User: The target is a GYD domain-containing protein from a Deltaproteobacteria bacterium.

Target sequence: MPVYVSLLRFTQQGVEAVKEQGSRMDRIKEAYRAAGGELIAYYATRGRYDGIAVYRMKDDAAAAAFCLAIMSKGNVRSETMRAFEEAEYREILGNLPS

Starting antibody Fv, numbered sequentially along each chain: VH: QVQLQESGPGLVKPSETLSLTCTVSGGSMLLNLLSWIRQPPGKGLEWIGYITVAGQAAYNPSLRSRVTISVDTSKNQFSLKLSSVTAADTAVYYCARLQLIWNPLTEARVIWGQGTMVTVSS VL: DIQMTQSPSSLSASVGDRVTITCQASQDIKKRLNWYQQKPGKAPKLLIYDADNLDTGVPSRFSGSGSGTDFTFTISSLQPEDIATYYCQQDKSAPWTFGLGTKVDIK

In silico complex, binder last:
């Protein structure tokens, strides 16, 4: 399954809801699984972004639908990148023209 | 606003299959556990099972051999089939949508349908 | 399966009284405990999720507390519209299970 990285920023609404974050973290993992994917890692961050999620989804359409569904709740905005694991990236490099 | 509506026959003969459909309107099923719960007349609540849009299901072990929950994302529906019914299966059947990710300031965590009475009788 | 033991099975109280209902899980469910209100002929309504969070639109006279195996639901000042049966329910592991309910009446 393809890997994705989402860079997350809380909206003002999301900041107001963050006080309940501890009770919601287990359910976030369930949400990725419910969408047919898997949360690989999550990091709370400080600075420009408030969090980083690394996850697998079936394909680009599934990842887009999941991100749109999450953003539609109004608590976060995300910037999402398709990521390549090392072995996958080495294969891509091996196919470059000489 | 999100609404759930159960539909299906209100009367089912013994040994036949009870079949119900829940239609979700005004919202997505993607971030949700799509659940069936029943309540025999004058009695408490019994969880039947849930399904996700990815097809992952969990069932009450007391019903597992007779129950199947399915999802049709194109119709925004999920369904319950309970085979080999008896009078003990007479109950109000509820569908419910439990949100895994939601806005706690503006959204209810769980939305229930109104319930539909299913009677198992000759 | 996780059994939920709810008490009392019924109670009567006066308008304005503090009402307390307890729920005990047969094993550790952390804070994965919900409280529902059900009026006759109606679907259950979620009041409290994850032991102590009010669902949106739920009046502040309702509260919950607890963690692990022992949980408490409180109505700080009973109102006439609070006549209902109340259920606790765990969602830590399948099968999700409910308490047998507490019927609350006004004297």
């Amino acid at each position: 399954m393809p890997v994705y990285v989402s860079l997350l920023r809380f909206t003002q609404q999301g900041v107001e809801a963050v006080k309940e974050q501890g009770s919601r973290m287990d359910r976030i993992k369930e949400a990725y699984r419910a969408a047919g994917g898997e949360l690989i890692a999550y990091y709370a961050t400080r600075g420009r972004y408030d969090g980083i999620a690394v996850y697998r989804m079936k394909d680009d359409a599934a990842a887009a639908a999941f991100c749109l569904a999450i953003m539609s709740k109004g608590n976060v905005r995300s910037e999402t990148m398709r990521a390549f694991e090392e072995a996958e990236y080495r294969e891509i490099l091996g196919n470059l023209p000489s | 606003q999100v609404q759930l509506q159960e539909s299906g026959p209100g009367l089912v003969k013994p040994s036949e299959t009870l079949s119900l459909t829940c239609t979700v309107s005004g919202g997505s099923m993607l971030l949700n556990l799509l659940s069936w719960i029943r309540q025999p007349p004058g009695k408490g609540l019994e969880w039947i099972g849930y399904i996700t849009v990815a097809g992952q299901a969990a069932y009450n072990p007391s019903l597992r051999s007779r129950v199947t929950i399915s999802v049709d994302t194109s119709k925004n529906q999920f369904s319950l089939k309970l085979s080999s019914v008896t009078a003990a299966d007479t109950a109000v059947y509820y569908c419910a949508r439990l949100q895994l990710i939601w806005n706690p300031l503006t959204e209810a965590r769980v939305i229930w349908g109104q319930g539909t009475m299913v009677t198992v009788s000759s | 399966d996780i059994q939920m033991t709810q008490s009392p099975s019924s109670l009567s109280a006066s308008v304005g009284d503090r009402v307390t209902i307890t729920c005990q899980a047969s094993q550790d469910i952390k804070k994965r405990l919900n409280w529902y209100q059900q009026k006759p002929g109606k679907a259950p309504k979620l009041l409290i999720y994850d032991a102590d969070n009010l669902d949106t639109g739920v009046p502040s006279r309702f509260s919950g507390s607890g963690s692990g195996t022992d949980f408490t639901f409180t109505i700080s000042s009973l109102q006439p519209e609070d006549i209902a049966t109340y259920y606790c329910q765990q969602d830590k592991s399948a099968p999700w299970t409910f308490g047998l309910g507490t019927k609350v009446d006004i004297k």

Model: The structures and binding effects that follow may be plausible, but they are computed, not measured.

User: What does heavy-chain L100D do?

Model: Leu100, in CDR-H3, rests against Glu30 and Ala31 on a target helix. The mutant scores far below the starting design and has no reliable pose. Aspartate probably gives up hydrophobic contact while bringing a negative charge next to Glu30.

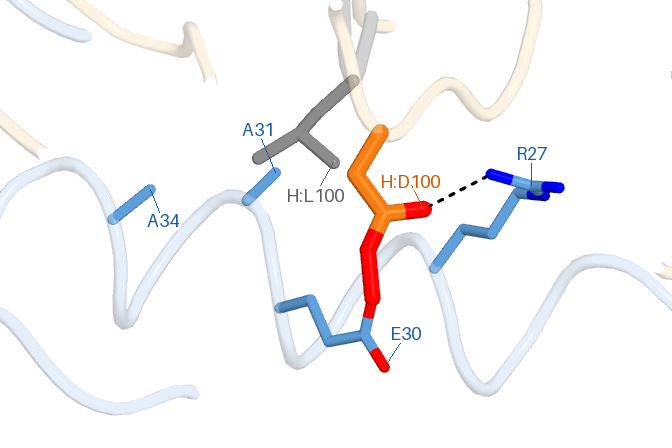
Heavy-chain L100D beside target Glu30 and Ala31, with the old side chain gray, the new one orange and target residues blue. Dashes in these pictures mark polar contacts in a single prediction; the description keeps to bonds found in a majority of the models.

User: And light-chain R32Y?

Model: Arg32, in CDR-L1, forms a salt bridge with target Glu30 but also presses against the like-charged Arg27. The mutant is predicted to bind better and becomes the baseline. Tyrosine packs against target Asp26 and Arg27 and hydrogen-bonds to Asp26. Relief from repulsion may outweigh losing both the Glu30 bridge and one between light-chain Asp50 and target Arg27.

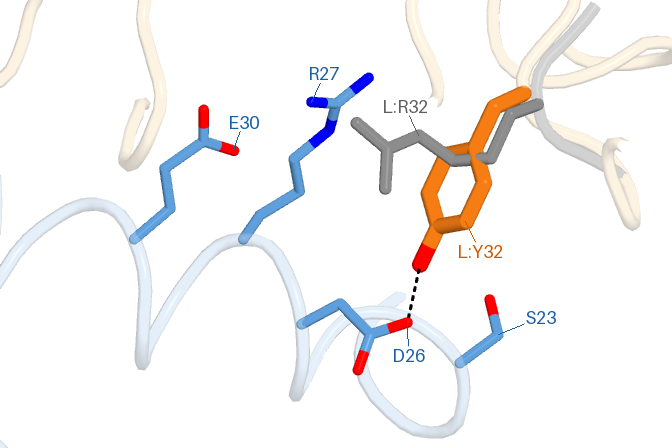
Light-chain R32Y with target Asp26, Arg27 and Glu30.

User: How does heavy-chain W102P fare?

Model: Trp102, in CDR-H3, only grazes target Arg24, Lys73 and Asn75. The score is essentially unchanged, so tryptophan stays. Proline just brushes Lys73, while heavy-chain Ile101 and Asn103 pick up packing on the target. The large ring seems to contribute little.

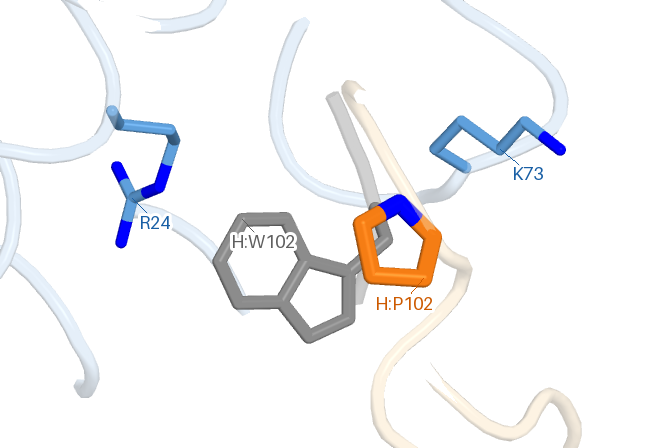
Heavy-chain W102P near target Arg24 and Lys73.

User: What about heavy-chain A54P?

Model: Ala54, in CDR-H2, lightly touches target Arg33 through Gly36, where a helix ends. This mutant is far inferior by the score. Proline packs against Ala34, Ala35 and Gly36, and contacts appear elsewhere too, so added contacts don't explain the result. Its rigid ring may fit poorly this close to the target backbone.

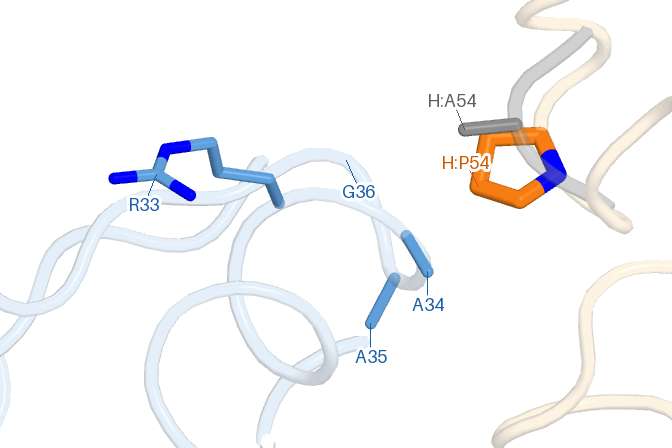
Heavy-chain A54P with target Arg33 through Gly36.

User: What happens with heavy-chain E107I + light-chain N53R + light-chain D91Y?

Model: Glu107 in CDR-H3 forms a salt bridge with target Lys73, and Asp91 in CDR-L3 forms one with target Arg27. Asn53, in CDR-L2, has no lasting contact. The mutant is predicted to bind far worse, and its pose is uncertain. Removing both acidic partners is a plausible cause, though no single mutation can be blamed.

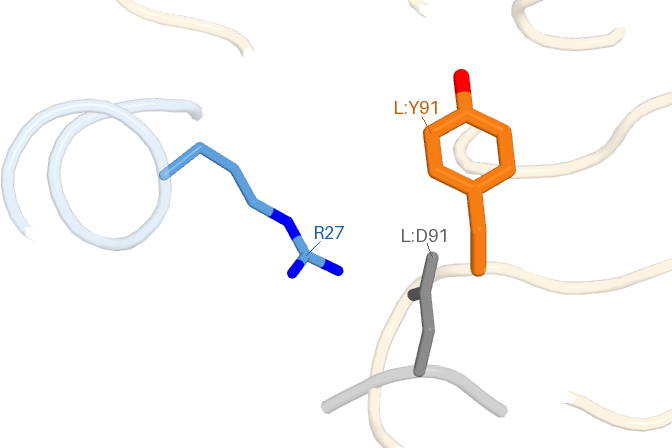
Light-chain D91Y with target Arg27.

User: Does heavy-chain L30I change anything?

Model: Leu30, in CDR-H1, lies against target Ala35 and Ala65. The mutant scores level with the baseline and is not kept. Isoleucine contacts Ala65 and Ala69 instead, suggesting that this alanine patch accepts either hydrophobic shape.

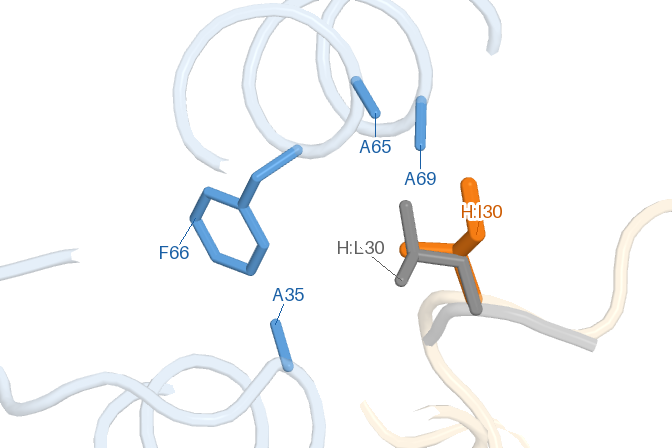
Heavy-chain L30I among target Ala35, Ala65 and Ala69.

User: And heavy-chain T52S?

Model: Thr52, in CDR-H2, packs against target Ala34 and hydrogen-bonds to its backbone. The mutant is superior by the score and becomes the baseline. Serine keeps both interactions. Heavy-chain Ala54 and Leu105 gain packing on target Ala35 and Ala17 respectively, and light-chain Tyr32 on target Ser23, although heavy-chain Gln56 loses its hydrogen bond to the target's Arg33 backbone. Dropping the methyl group may let the antibody settle more snugly.

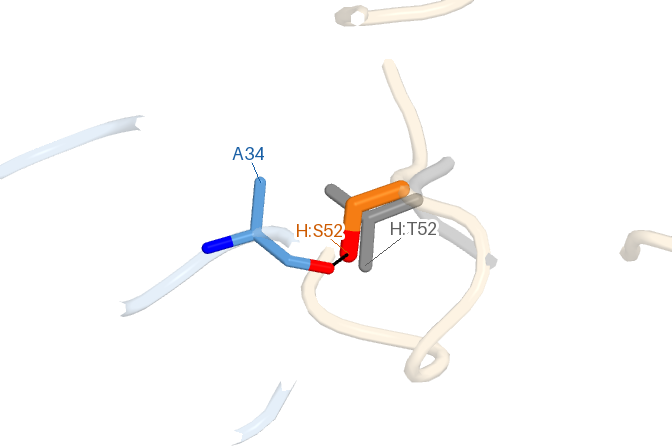
Heavy-chain T52S with target Ala34.

User: What does heavy-chain L105K do?

Model: Leu105, in CDR-H3, contacts target Ala17. Predicted binding hardly moves, and the baseline stands. Lysine forms a salt bridge with target Glu16, perhaps an even trade for the lost packing.

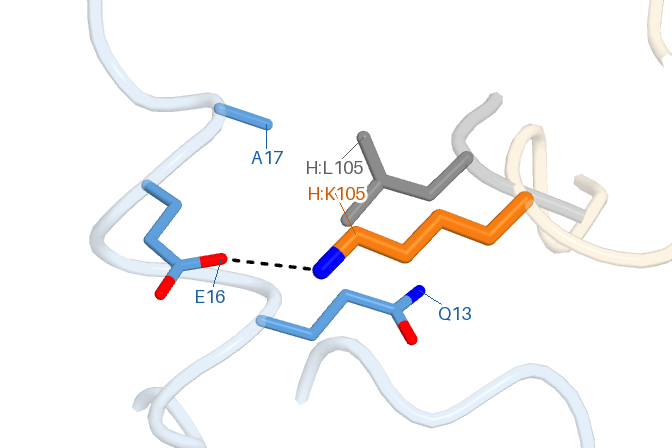
Heavy-chain L105K near target Glu16 and Ala17.

User: How about heavy-chain Q56L + W102F + L105K?

Model: Gln56, in CDR-H2, now only skims target Arg33 and Ala34. Trp102 still grazes Arg24, Lys73 and Asn75, and Leu105 rests on Ala17. The mutant scores above the baseline, and all three mutations carry forward.

Leu56 packs against target Arg33, Phe102 brushes Lys73, and Lys105 pairs with Glu16. Light-chain Lys30 gains a salt bridge to target Asp26, while heavy-chain Ala54 loses a backbone hydrogen bond to target Ala34. Leucine may suit the nonpolar stem of Arg33, but its effect is not isolated.

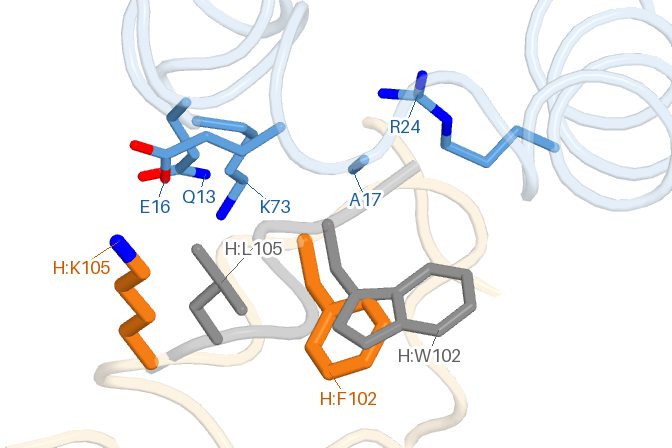
Heavy-chain W102F and L105K with target Glu16, Ala17, Arg24 and Lys73.

User: What comes of heavy-chain A54F?

Model: Ala54 now sits against target Ala35. The mutant is predicted to bind worse, so alanine stays. Phenylalanine reaches Gly36 as well as Ala35, but, like proline, it may crowd the end of the helix.

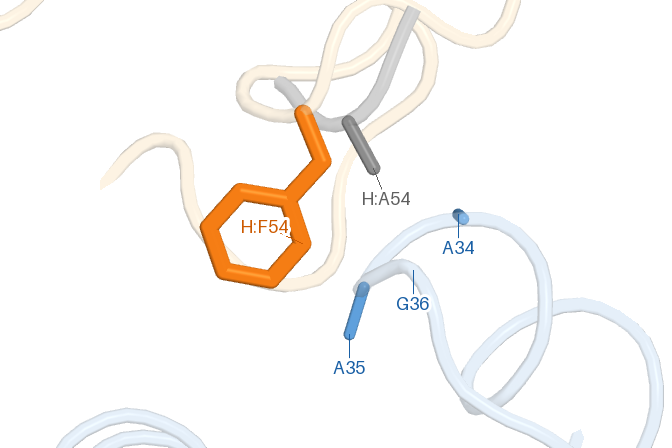
Heavy-chain A54F beside target Ala34, Ala35 and Gly36.

User: And heavy-chain A108P?

Model: Ala108, in CDR-H3, makes no consistent contact with the target. The two designs score alike, and the baseline holds. Proline makes none either, and the loop appears to tolerate it.

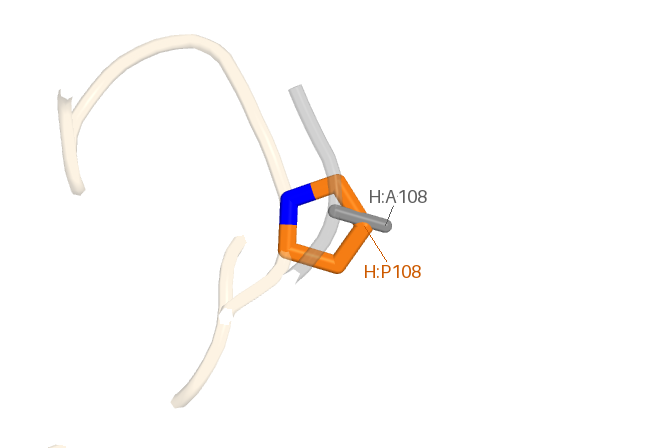
Heavy-chain A108P, with no target residue near enough to draw.

User: What about heavy-chain L34F?

Model: Leu34, in CDR-H1, has no stable contact with the target. The mutant is neither superior nor inferior by the score, and is set aside. Phenylalanine also stays clear of the target. Light-chain Tyr32 and Asp91 gain hydrogen bonds to target Ser23 and Arg27 respectively, with no evident benefit.

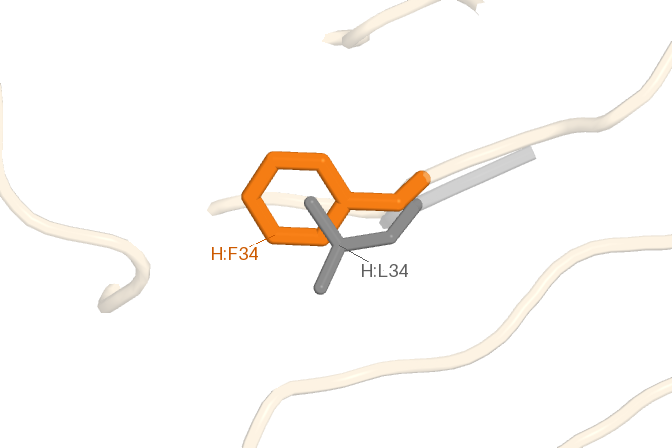
Heavy-chain L34F, with no target residue close enough to show.

User: Does light-chain N53S matter?

Model: Asn53 now just reaches Glu20, in a target loop. Predicted binding is about the same, so asparagine remains. Serine loses that faint contact, which was probably worth little.

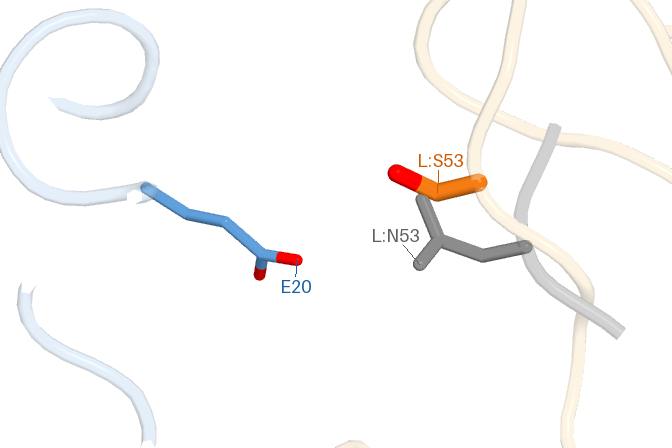
Light-chain N53S near target Glu20.

User: How does heavy-chain L31M + N32L + I101M do?

Model: Leu31, in CDR-H1, packs against target Phe66, Ala69, Ile70 and Lys73, and its neighbor Asn32 grazes Ala34. Ile101, in CDR-H3, contacts target Ile28, Ala31, Ile70 and Lys73. The mutant scores below the baseline and is dropped.

Met31 adds target Ala31, Leu32 still only grazes Ala34, and Met101 trades Ala31 for Arg24 and Arg27. Flexible methionines may fit between these helices less well than branched side chains, though the three effects cannot be separated.

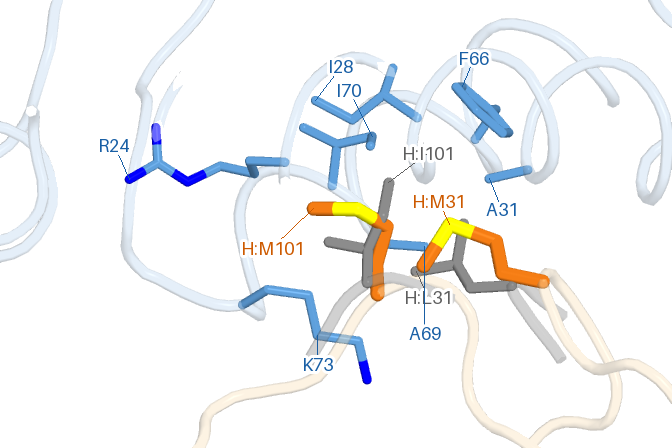
Heavy-chain L31M and I101M with target Ile28, Ala31, Phe66, Ile70 and Lys73.

User: And heavy-chain L31Q + F102G + N103S?

Model: Leu31 covers that same hydrophobic patch, and Phe102 brushes target Lys73. Asn103, in CDR-H3, hydrogen-bonds to target Gln13 and packs against Lys73. The mutant is predicted to bind far worse.

Gln31 hydrogen-bonds to the target's Phe66 backbone but loses Ile70 and Lys73. Gly102 and Ser103 hardly reach the target. Heavy-chain Gln99 loses its hydrogen bond to target Lys73, and heavy-chain Lys105 its bridge to target Glu16. A polar group on the hydrophobic patch and a looser CDR-H3 could both contribute.

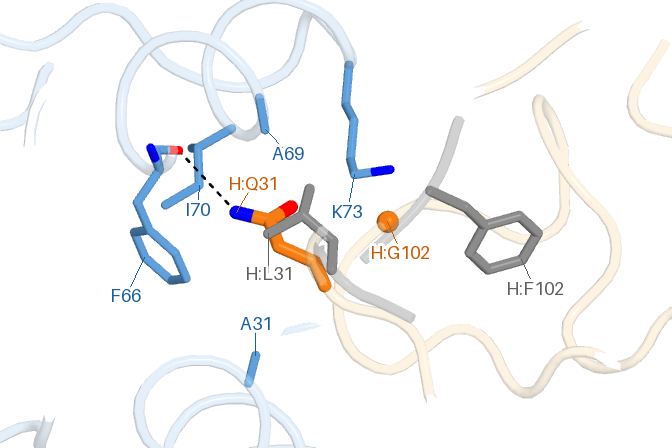
Heavy-chain L31Q and F102G with target Phe66, Ala69, Ile70 and Lys73.

User: What does the reversion, heavy-chain K105L, show?

Model: Lys105 forms the salt bridge with target Glu16. The mutant scores on a par with the baseline, which keeps lysine. Leucine packs against target Gln13 instead. Since the swap is neutral in both directions, the earlier triple mutant probably owes its gain to heavy-chain Q56L, W102F or both.

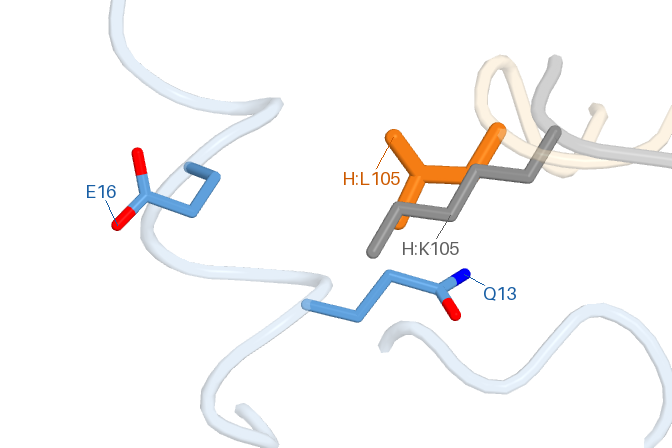
Heavy-chain K105L with target Gln13 and Glu16.

User: What about heavy-chain L30N + heavy-chain L100D + light-chain Y32F?

Model: Leu30 contacts target Ala65 and Ala69, and Leu100 contacts Glu30 and Ala31. Tyr32 lies against Asp26 and Arg27, hydrogen-bonding to Asp26. By the score this mutant is far inferior, and no dependable pose emerges. L100D did similar damage alone and could account for it, so the cost of a polar residue at heavy-chain 30 or of removing the tyrosine hydroxyl remains unknown.

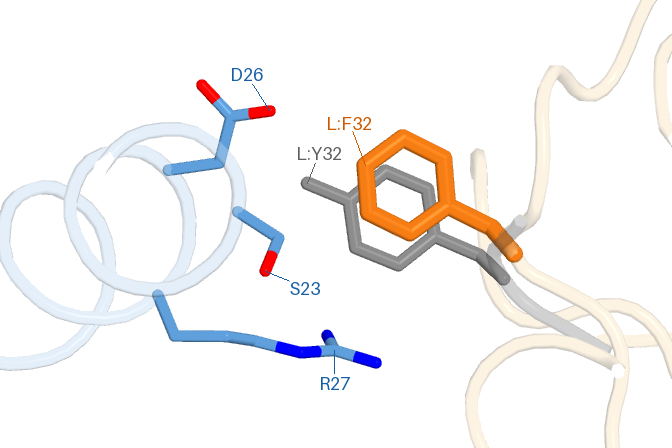
Light-chain Y32F laid onto the baseline's pose, with target Ser23, Asp26 and Arg27.

User: And heavy-chain L31I + L100Y + F102Y?

Model: Leu31 spans target Phe66, Ala69, Ile70 and Lys73, Leu100 rests on Glu30 and Ala31, and Phe102 skims Lys73. The mutant scores below the baseline and is not kept.

Ile31 loses target Ile70 and Lys73. Tyr100 leaves Ala31, packing against Arg27 and Glu30 and hydrogen-bonding to Ser23, while Tyr102 makes only glancing contacts. Light-chain Lys30 loses its bridge to target Asp26, and heavy-chain Arg97 comes near the like-charged target Lys73. Poorer hydrophobic coverage is a plausible cause, but the mutations share the result.

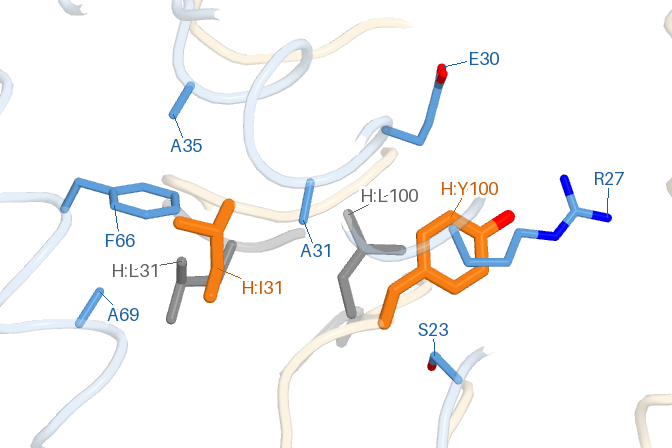
Heavy-chain L31I and L100Y with target Ser23, Arg27, Glu30, Ala31, Phe66 and Ala69.

User: Which design is best overall?

Model: The one carrying light-chain R32Y and heavy-chain T52S + Q56L + W102F + L105K. It is predicted to bind far better than the starting design, with a confidently modelled interface.

Its sequence: VH: QVQLQESGPGLVKPSETLSLTCTVSGGSMLLNLLSWIRQPPGKGLEWIGYISVAGLAAYNPSLRSRVTISVDTSKNQFSLKLSSVTAADTAVYYCARLQLIFNPKTEARVIWGQGTMVTVSS VL: DIQMTQSPSSLSASVGDRVTITCQASQDIKKYLNWYQQKPGKAPKLLIYDADNLDTGVPSRFSGSGSGTDFTFTISSLQPEDIATYYCQQDKSAPWTFGLGTKVDIK

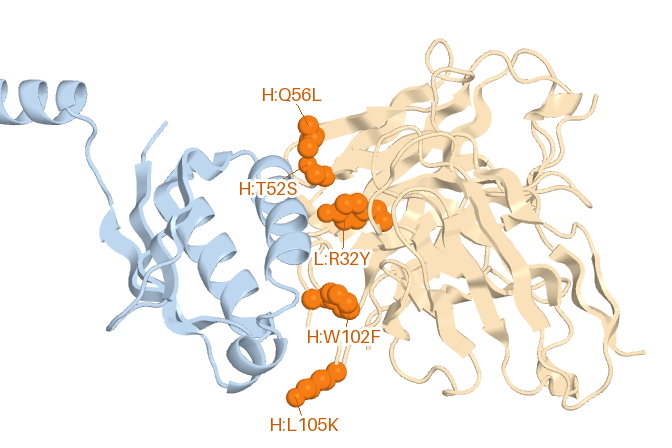
The whole final complex, with the target pale blue, the antibody pale orange and side chains that differ from the start shown as orange spheres.

User: What does this target want from a binder?

Model: The predictions favor branched hydrophobic side chains on the target surface formed by Ile28, Ala31, Ala65, Phe66, Ala69 and Ile70. Heavy-chain Leu31, Leu100 and Ile101 supply them, with leucine or isoleucine at 30. Every mutant altering Leu31 scores lower, though each includes other mutations.

Near target Ala34 and Ala35 they favor small residues, serine at heavy-chain 52 and alanine at 54, with leucine at 56 a plausible partner for target Arg33. Beside target Asp26 and Arg27 they prefer tyrosine to arginine at light-chain 32. The best design also keeps acidic partners for target Arg27 and Lys73, light-chain Asp91 and heavy-chain Glu107, and hydrogen bonds from heavy-chain Gln99 and Asn103 to target Lys73 and Gln13. Heavy-chain 34, 102, 105 and 108 and light-chain 53 each tolerate a substitution.

The predictions argue against aspartate at heavy-chain 100, proline or phenylalanine at heavy-chain 54 and, less certainly, removing both acidic partners. Extra contacts alone do not reliably improve predicted binding.